Side-chain changes in a minibinder against MazF

The surface that this binder covers on MazF, a bacterial endoribonuclease, is largely nonpolar. It takes in a tryptophan on a strand, isoleucines, a valine and a phenylalanine on helices, and several loops, including the tail of the chain. Nothing here comes from measurement: the structures and the effects on binding are all predicted.

The target sequence is: MVKQFDIIMIDLDTTRGEEKQKYQPYVIISNNFVNQGSPFVWTLPITNRTKRFPSDIVVKTKRNSITGIIDSLQIKSLDIKARNNKVVDELDESIQSDVINTIIAHSKMI

The starting binder, 85 residues long, is: SNLLPEELYKGKRFRLGGYEIELRDLREENGELVLTLRFRPEDSDDPADVRDVEFRIPREALAGFAPEQQVMLMAAIGAMHYLNQ

Structure prediction before any mutation:
């Protein structure tokens, strides 16, 4: 059972046209209503690089076990019941609002 | 189905992934929010390239956000789902 802002390691099946990452950390952004009512959860990938773009969010976790950036443009709906996965950390509370606000900013009206 | 106030969606546009994206319609159906997004490629003037897509979430999925923030978050998520597939 995953919760919003859990960080999971998940094994992705690249044979279905997803060729990027095989075993990579993702932060769960969907809330518990979505997480309980759907086999799919909304996620953002964590990439092991330094911040380069305004959309990158420097990751900070409660256990300090994950470094890199959250790629806020690459939301994915993942079926975590169909895939090998493990909760390994939680997003630090200090940046949780920043993650959500950055996602919202991608639809900022002009 | 019930239309929600026009001020939440009417006239709202944003750019993402090479598209101009317009919020066309927002309604509630059977406990779900339904947002219609119109995707128009920035590199084409052909009306045939325009796509309208509906995105549905349970109404409770974004509980705790102000109504405008809920719509903007839905729009961002819906747009990213379209573009990443």
């Amino acid at each position: 059972m995953v919760k919003q802002f859990d960080i999971i390691m998940i094994d992705l099946d690249t044979t279905r046209g997803e060729e990027k990452q095989k075993y990579q950390p993702y932060v769960i952004i969907s809330n518990n209503f979505v997480n309980q009512g759907s086999p799919f959860v909304w996620t953002l990938p964590i990439t092991n690089r330094t911040k380069r773009f305004p959309s990158d969010i420097v990751v900070k976790t409660k256990r300090n076990s994950i470094t890199g950036i959250i790629d806020s443009l690459q939301i994915k709906s993942l079926d975590i019941k169909a895939r090998n996965n493990k909760v390994v950390d939680e997003l630090d509370e200090s940046i949780q609002s920043d993650v959500i606000n950055t996602i919202i900013a991608h639809s900022k009206m002009i | 189905s019930n239309l929600l106030p026009e001020e939440l969606y009417k006239g709202k546009r944003f750019r993402l992934g090479g598209y101009e994206i317009e919020l066309r319609d927002l309604r509630e159906e059977n406990g779900e929010l339904v947002l219609t997004l119109r995707f128009r490629p920035e590199d084409s003037d052909d009306p045939a390239d325009v796509r309208d897509v509906e995105f549905r979430i349970p109404r409770e999925a974004l509980a705790g956000f102000a109504p405008e923030q809920q719509v903007m978050l839905m729009a961002a998520i819906g747009a990213m789902h379209y573009l990443n597939q």

The binder's helix lies across this surface. Its Met72, Leu73 and Ala76 meet the target helix at Ile103 and Ile104, while its Ile77, Met80 and Asn84 reach the region around target Trp42 and Ile75. Binder strands hold the target's tail, and a binder loop runs past target Asn31, Phe33 and Ile100. Both chains have a leucine at position 73. Each mutant is made from the running best, initially the starting design, and ranked against it.

For the F65D/A76G mutant, predicted binding to the target deteriorates sharply. Binder Phe65 normally rests against target Ile100, and binder Ala76 against target Ile103. The mutant has no reliably placed complex, so its contacts are unknown. Aspartate would bring a charge to a nonpolar patch, and glycine would remove a methyl group and loosen the helix. Either could account for the loss.

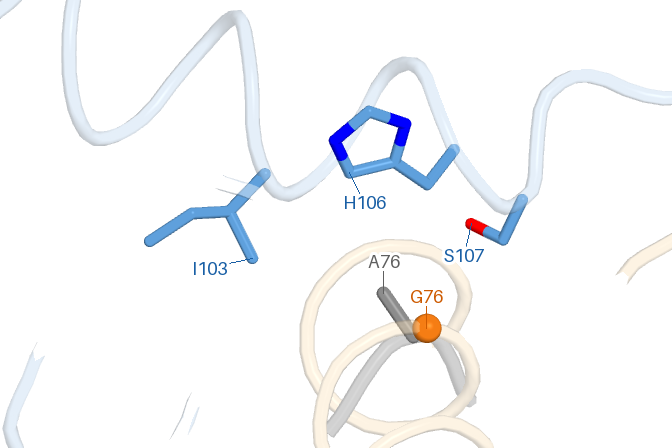
A76G is laid onto the earlier design's pose, with the old side chain in gray, the new residue in orange, and target Ile103, His106 and Ser107 in blue. In every panel, a dashed line is a polar contact in that particular model; the text follows the consensus of the predictions, so the two can differ.

If F65N/A76K is engineered into this binder, the target is expected to find it a far looser partner. No dependable binding mode emerges. Asparagine is neutral but cannot offer target Ile100 the broad face of a phenyl ring, and a long, charged lysine may not fit where alanine meets target Ile103.

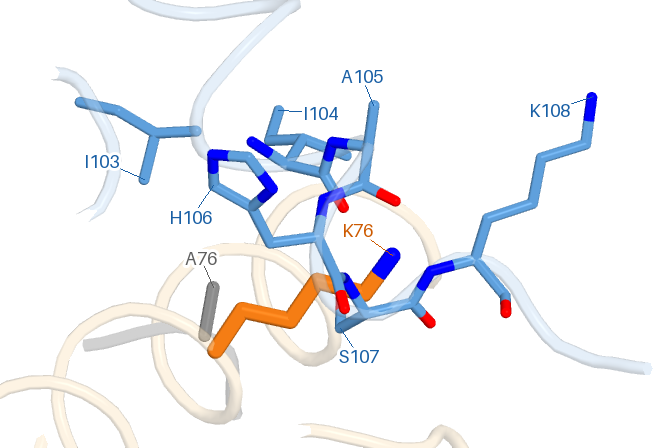
A76K is superimposed on the earlier pose beside target Ile103, Ile104, Ala105, His106, Ser107 and Lys108.

If M72A/A76L is made, the binder is predicted to bind the target much worse. Binder Met72 had touched target Ile104 and formed a backbone hydrogen bond to target Ser107; the mutant's position is uncertain. Leucine at 76 suits target Ile103 chemically but may be too bulky, although its effect cannot be separated from the shortening at 72.

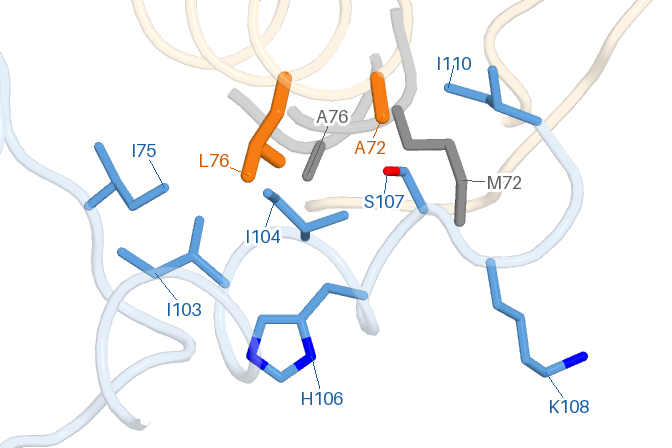
A76L and M72A are shown with target Ile75, Ile103, Ile104, His106, Ser107, Lys108 and Ile110.

For the R13K/L73A mutant, computed binding falls steeply, and the binder finds no settled position. Binder Arg13 bonds to target Ile110 from backbone to backbone, which lysine could also do. The likelier cause, though it is not isolated, is that alanine cannot fill the space binder Leu73 occupies against target Ile103 and Ile104.

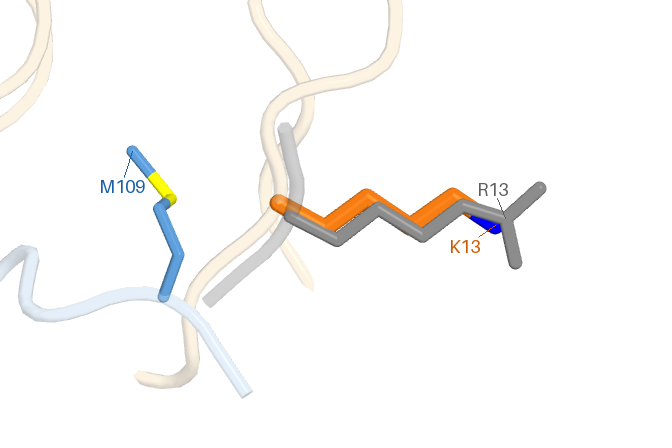
R13K is overlaid on the earlier pose near target Met109.

With I77F engineered in, the target is predicted to find the binder a much looser partner. Binder Ile77 sits against target Trp42 and Ile75, and this change alone leaves no credible complex. Both side chains are hydrophobic, so the difficulty is probably shape: a rigid ring may not fit where isoleucine does.

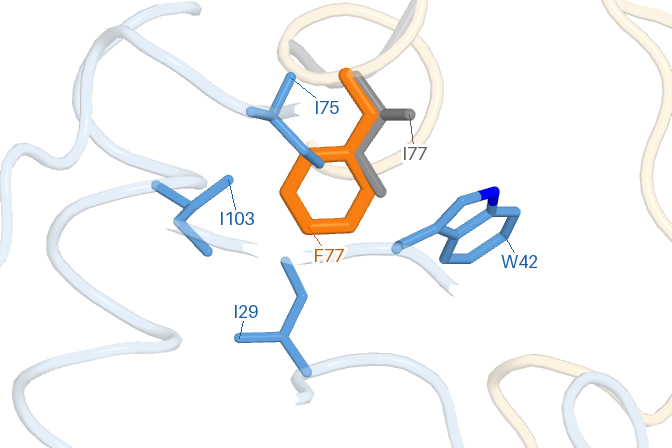
I77F is laid onto the earlier pose among target Ile29, Trp42, Ile75 and Ile103.

If N84D is made, the binder is expected to bind far worse. Asn84, at the end of the binder helix, hydrogen-bonds to the backbone of target Ile75, whereas the mutant cannot be placed with confidence. Aspartate has nearly the same shape but is charged and lacks the amide NH2, which suggests that the site needs a hydrogen-bond donor, a neutral group, or both.

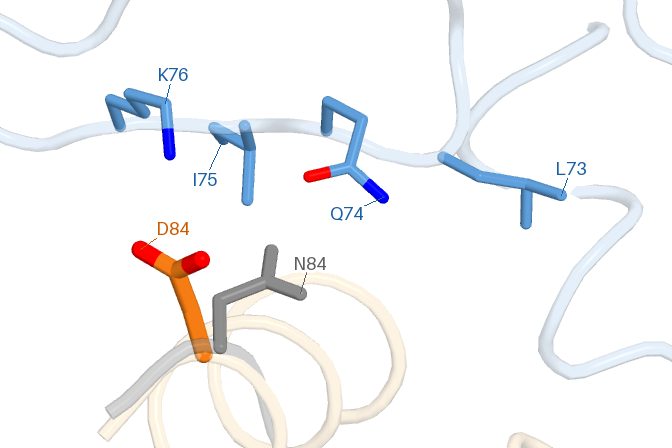
N84D is superimposed on the earlier pose with target Leu73, Gln74, Ile75 and Lys76.

For the I77F/M80H mutant, modelled binding deteriorates greatly, with no well-defined complex. Binder Met80 had nestled among target Leu73, Ile75 and His106, where a stiffer, more polar histidine might fit poorly. Since I77F is damaging by itself, however, this pair says little about position 80.

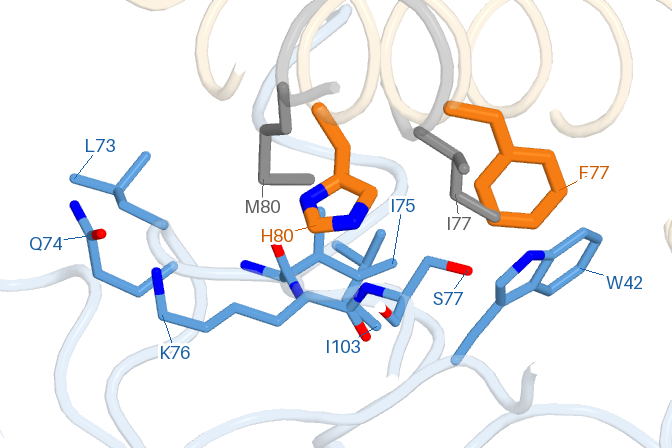
M80H and I77F are overlaid on the earlier pose with target Trp42, Leu73, Gln74, Ile75, Lys76, Ser77 and Ile103.

If L16Y/Q85N is introduced, the target is expected to find the binder a far weaker partner. Leu16, on the binder's first strand, only grazes target Leu73 and His106, and the binder's terminal Gln85 makes no lasting contact. These contacts do not explain why a reliable pose is lost. Tyrosine may disturb the binder's own packing.

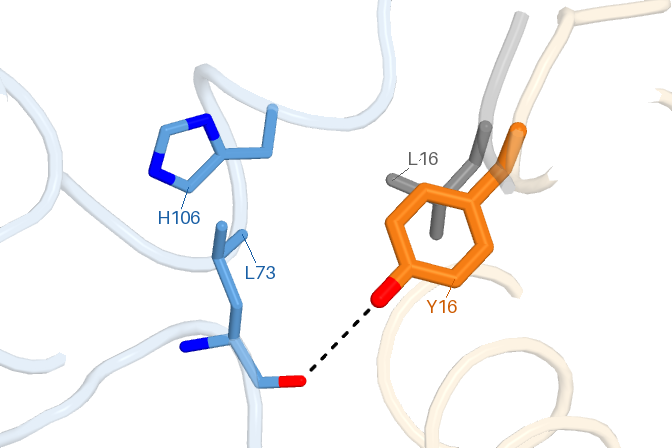
L16Y is shown beside target Leu73 and His106.

If E60N/A76L is made, the binder is predicted to bind much worse, and its placement becomes doubtful. Binder Glu60 lies against target Phe33 and makes a backbone hydrogen bond to target Asn31. Asparagine could keep the bond but has less reach toward the ring. Crowding of target Ile103 by leucine is again plausible, though position 76 has not been changed alone.

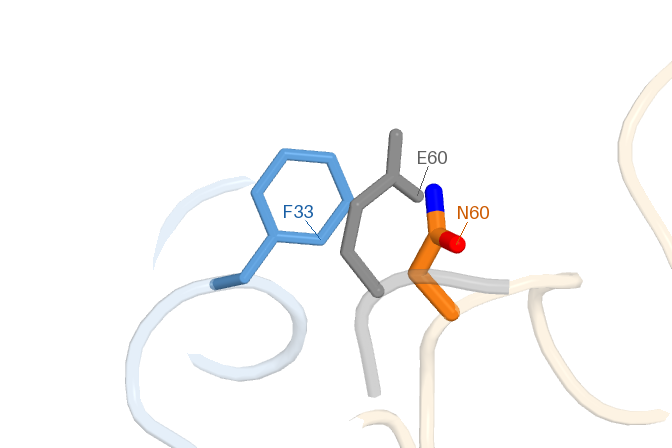
E60N is shown with target Phe33.

For the N84S mutant, predicted binding weakens severely, and no trustworthy complex forms. Serine is neutral and can donate a hydrogen bond, but it may be too short to reach the backbone of target Ile75. Taken with N84D, this suggests that both the length and the amide of asparagine matter.

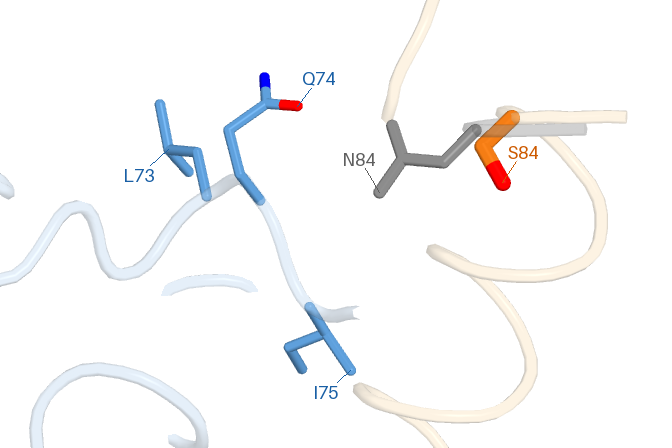
N84S is shown with target Leu73, Gln74 and Ile75.

If K12L/L73F is engineered in, the target is predicted to find the binder a far looser partner. Binder Lys12 had leaned on target Met109; the mutant's contacts cannot be assigned. Leucine could plausibly serve there, whereas phenylalanine at binder position 73 may crowd target Ile103 and Ile104. Neither change is isolated, and the starting design remains the running best.

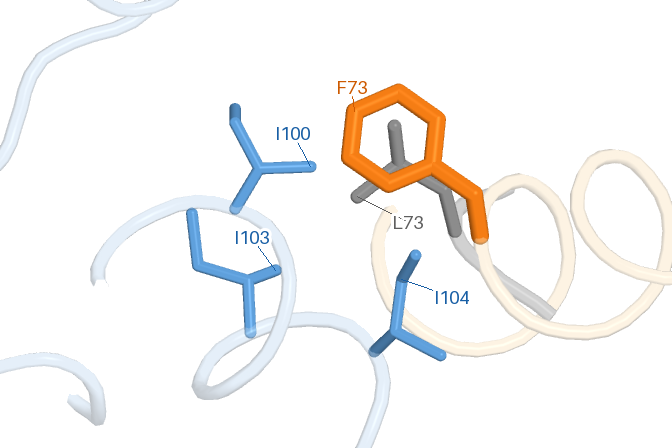
L73F is laid onto the earlier pose against target Ile100, Ile103 and Ile104.

If G17K/A61M is made, the binder is predicted to bind the target far better. In the binder loop, Ala61 offered only a backbone hydrogen bond to target Asn31. Met61 keeps it and extends onto target Ser30, Val34 and Trp42. In another binder loop, Lys17 brushes target Leu73 and Gln74, where glycine had no steady contact. Target Trp42 also gains binder His81 as a neighbor and loses binder Ile57. Flexible methionine covering nonpolar surface is an attractive explanation, but the gain belongs to the pair. Both changes are carried forward.

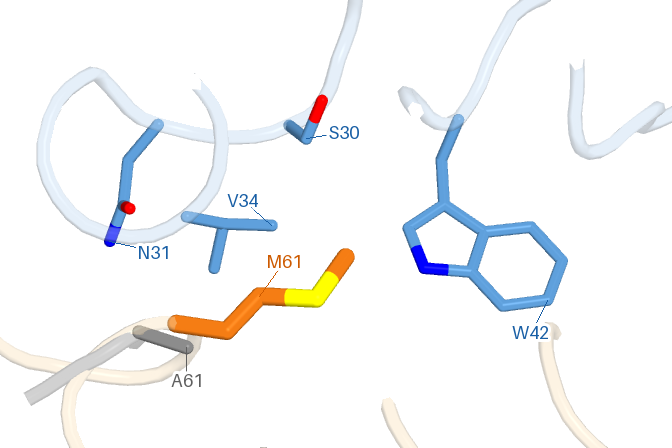
A61M is shown with target Ser30, Asn31, Val34 and Trp42.

For the M72S mutant, predicted binding to the target improves. Like methionine, binder Ser72 touches target Ile104 and makes a backbone hydrogen bond to target Ser107, so the contacts do not explain the gain. A small polar side chain may sit more comfortably where the target helix gives way to its tail. The running best now carries G17K/A61M/M72S.

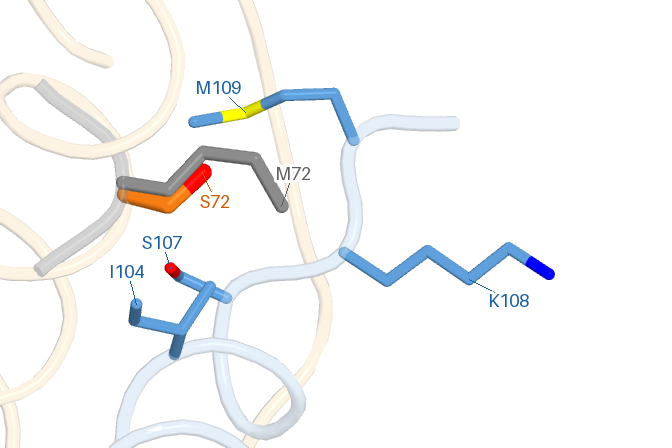
M72S is shown with target Ile104, Ser107, Lys108 and Met109.

If K17E/L73A is engineered into this binder, the target is expected to find it a much looser partner. No convincing pose remains. The charge reversal at 17 affects only a glancing contact with target Leu73 and Gln74, while shortening binder Leu73 would uncover target Ile103 and Ile104. The recurrence of L73A in a poor mutant points toward that change without proving it responsible.

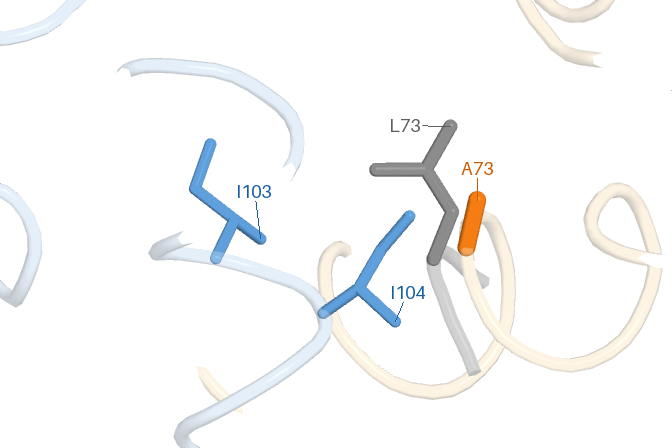
L73A is shown facing target Ile103 and Ile104.

If M61S/M80R is made, the binder is predicted to bind far worse, with no secure position on the target. Serine is probably too short to span target Ser30, Val34 and Trp42 as binder Met61 does. Arginine at 80 would bring a charge among target Leu73, Ile75 and His106. Either change could spoil nonpolar packing.

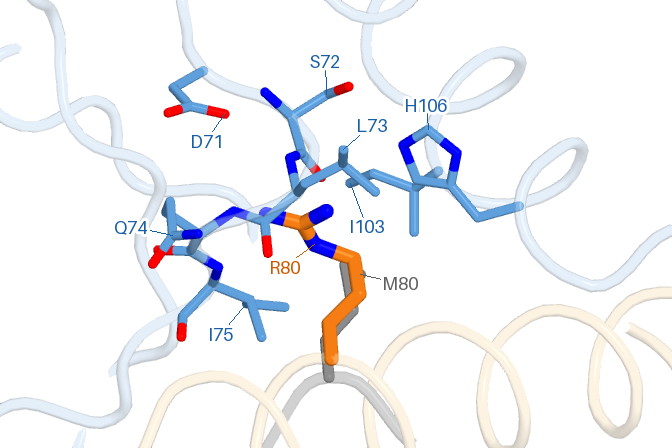
M80R is superimposed on the earlier pose with target Asp71, Ser72, Leu73, Gln74, Ile75, Ile103 and His106.

For the R15V/L23F mutant, computed binding deteriorates sharply. On the binder's strands, Val15 still touches target Ile110 as arginine did, but Phe23 loses leucine's contact with target Met109. Binder Phe55, which rests on target Trp42 in the running best, also disengages. The larger ring may shift the binder's sheet, although valine could contribute.

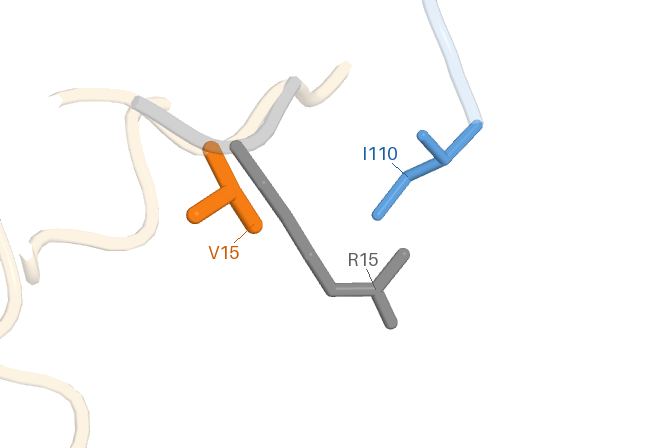
R15V is shown beside target Ile110.

With L16K engineered in, the target is predicted to find the binder a far looser partner. The complex becomes ill-defined, which the faint contact of binder Leu16 with target Leu73 and His106 hardly explains. Together with the tyrosine-containing mutant, this suggests that leucine supports the binder's fold beside the interface.

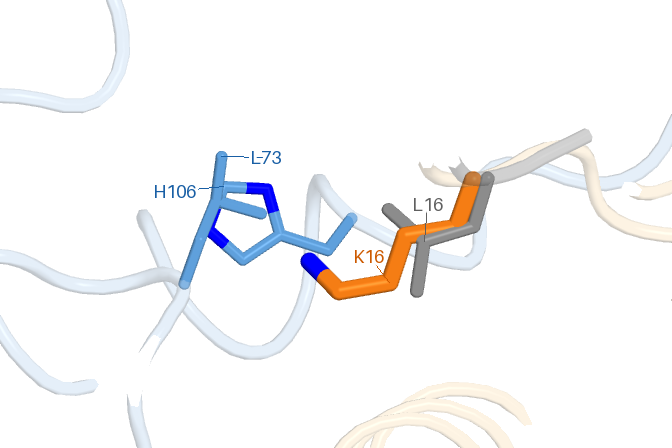
L16K is overlaid on the earlier pose near target Leu73 and His106.

If S72G is made, the binder is expected to bind much worse. The backbone hydrogen bond to target Ser107 survives, but the contact with target Ile104, shared by methionine and serine, disappears. Binder Phe55 and His81 leave target Trp42, and binder Met61 leaves target Ser30. New contacts of binder Glu20 with target Ile110 and binder Ile57 with target Trp42 do not compensate. Glycine probably loosens the helix as well as removing packing, letting the interface shift.

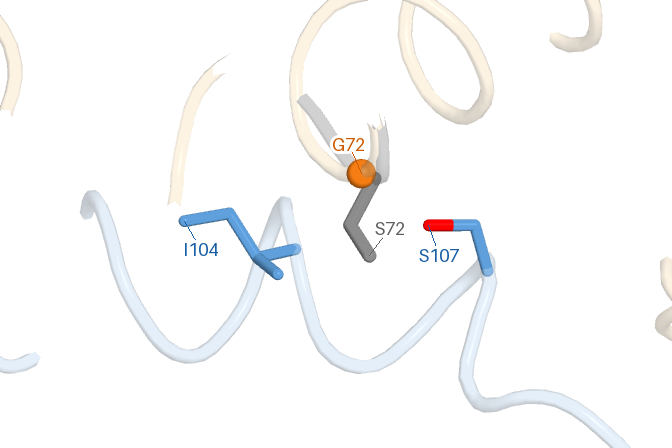
S72G is shown with target Ile104 and Ser107.

For the P58Y/L73I mutant, predicted binding deteriorates greatly. Pro58, on a binder strand, rests on target Val34, but tyrosine makes no stable contact. Binder Ile73 keeps target Ile104 and loses Ile103, while target Trp42 exchanges binder His81 for Ile57. Isoleucine branches closer to the backbone than leucine and may fit less well, but the loss of proline could matter as much.

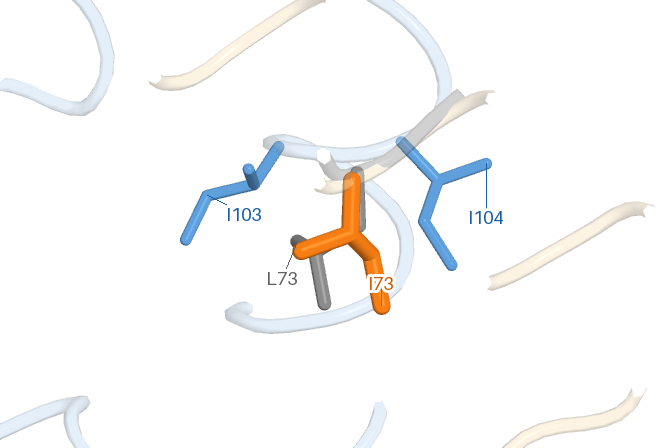
L73I is shown with target Ile103 and Ile104.

The best design overall carries G17K/A61M/M72S. It is predicted to bind far better than the start, and its interface is modelled with confidence.

Its sequence is: SNLLPEELYKGKRFRLKGYEIELRDLREENGELVLTLRFRPEDSDDPADVRDVEFRIPREMLAGFAPEQQVSLMAAIGAMHYLNQ

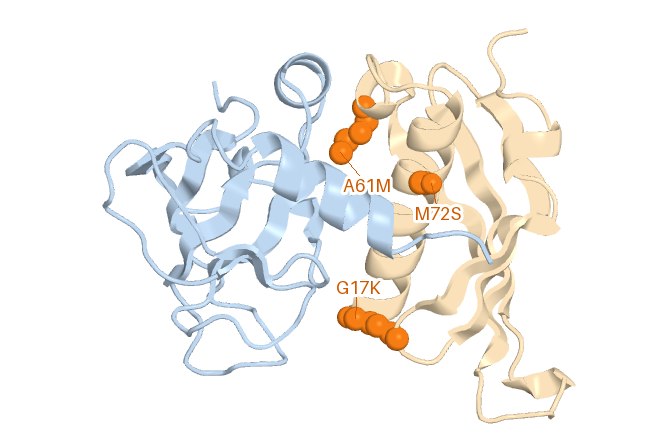
The whole final complex is shown with the target in pale blue, the binder in pale orange, and the side chains that differ from the start as orange spheres.

Against this surface of MazF, the predictions favor a binder helix with closely fitted aliphatic side chains: Leu73 and Ala76 on target Ile103, Ile77 against target Trp42 and Ile75, and Met80 among target Leu73, Ile75 and His106. They favor asparagine at binder position 84 to hydrogen-bond to the target backbone, and serine at 72, small but still touching target Ile104. Around the helix, the favored binder has Met61 reaching target Val34 and Trp42, accompanied by Lys17, and Phe65 covering target Ile100. Its Phe14 and Leu23 hold target Met109, and its Arg13 backbone pairs with target Ile110.

The clearest things to avoid in the binder, each predicted from a single change, are phenylalanine at 77, aspartate or serine at 84, glycine at 72 and lysine at 16. Paired changes argue more tentatively against resizing or reshaping positions 23, 73 and 76, and against polar or charged side chains at 61, 65 and 80.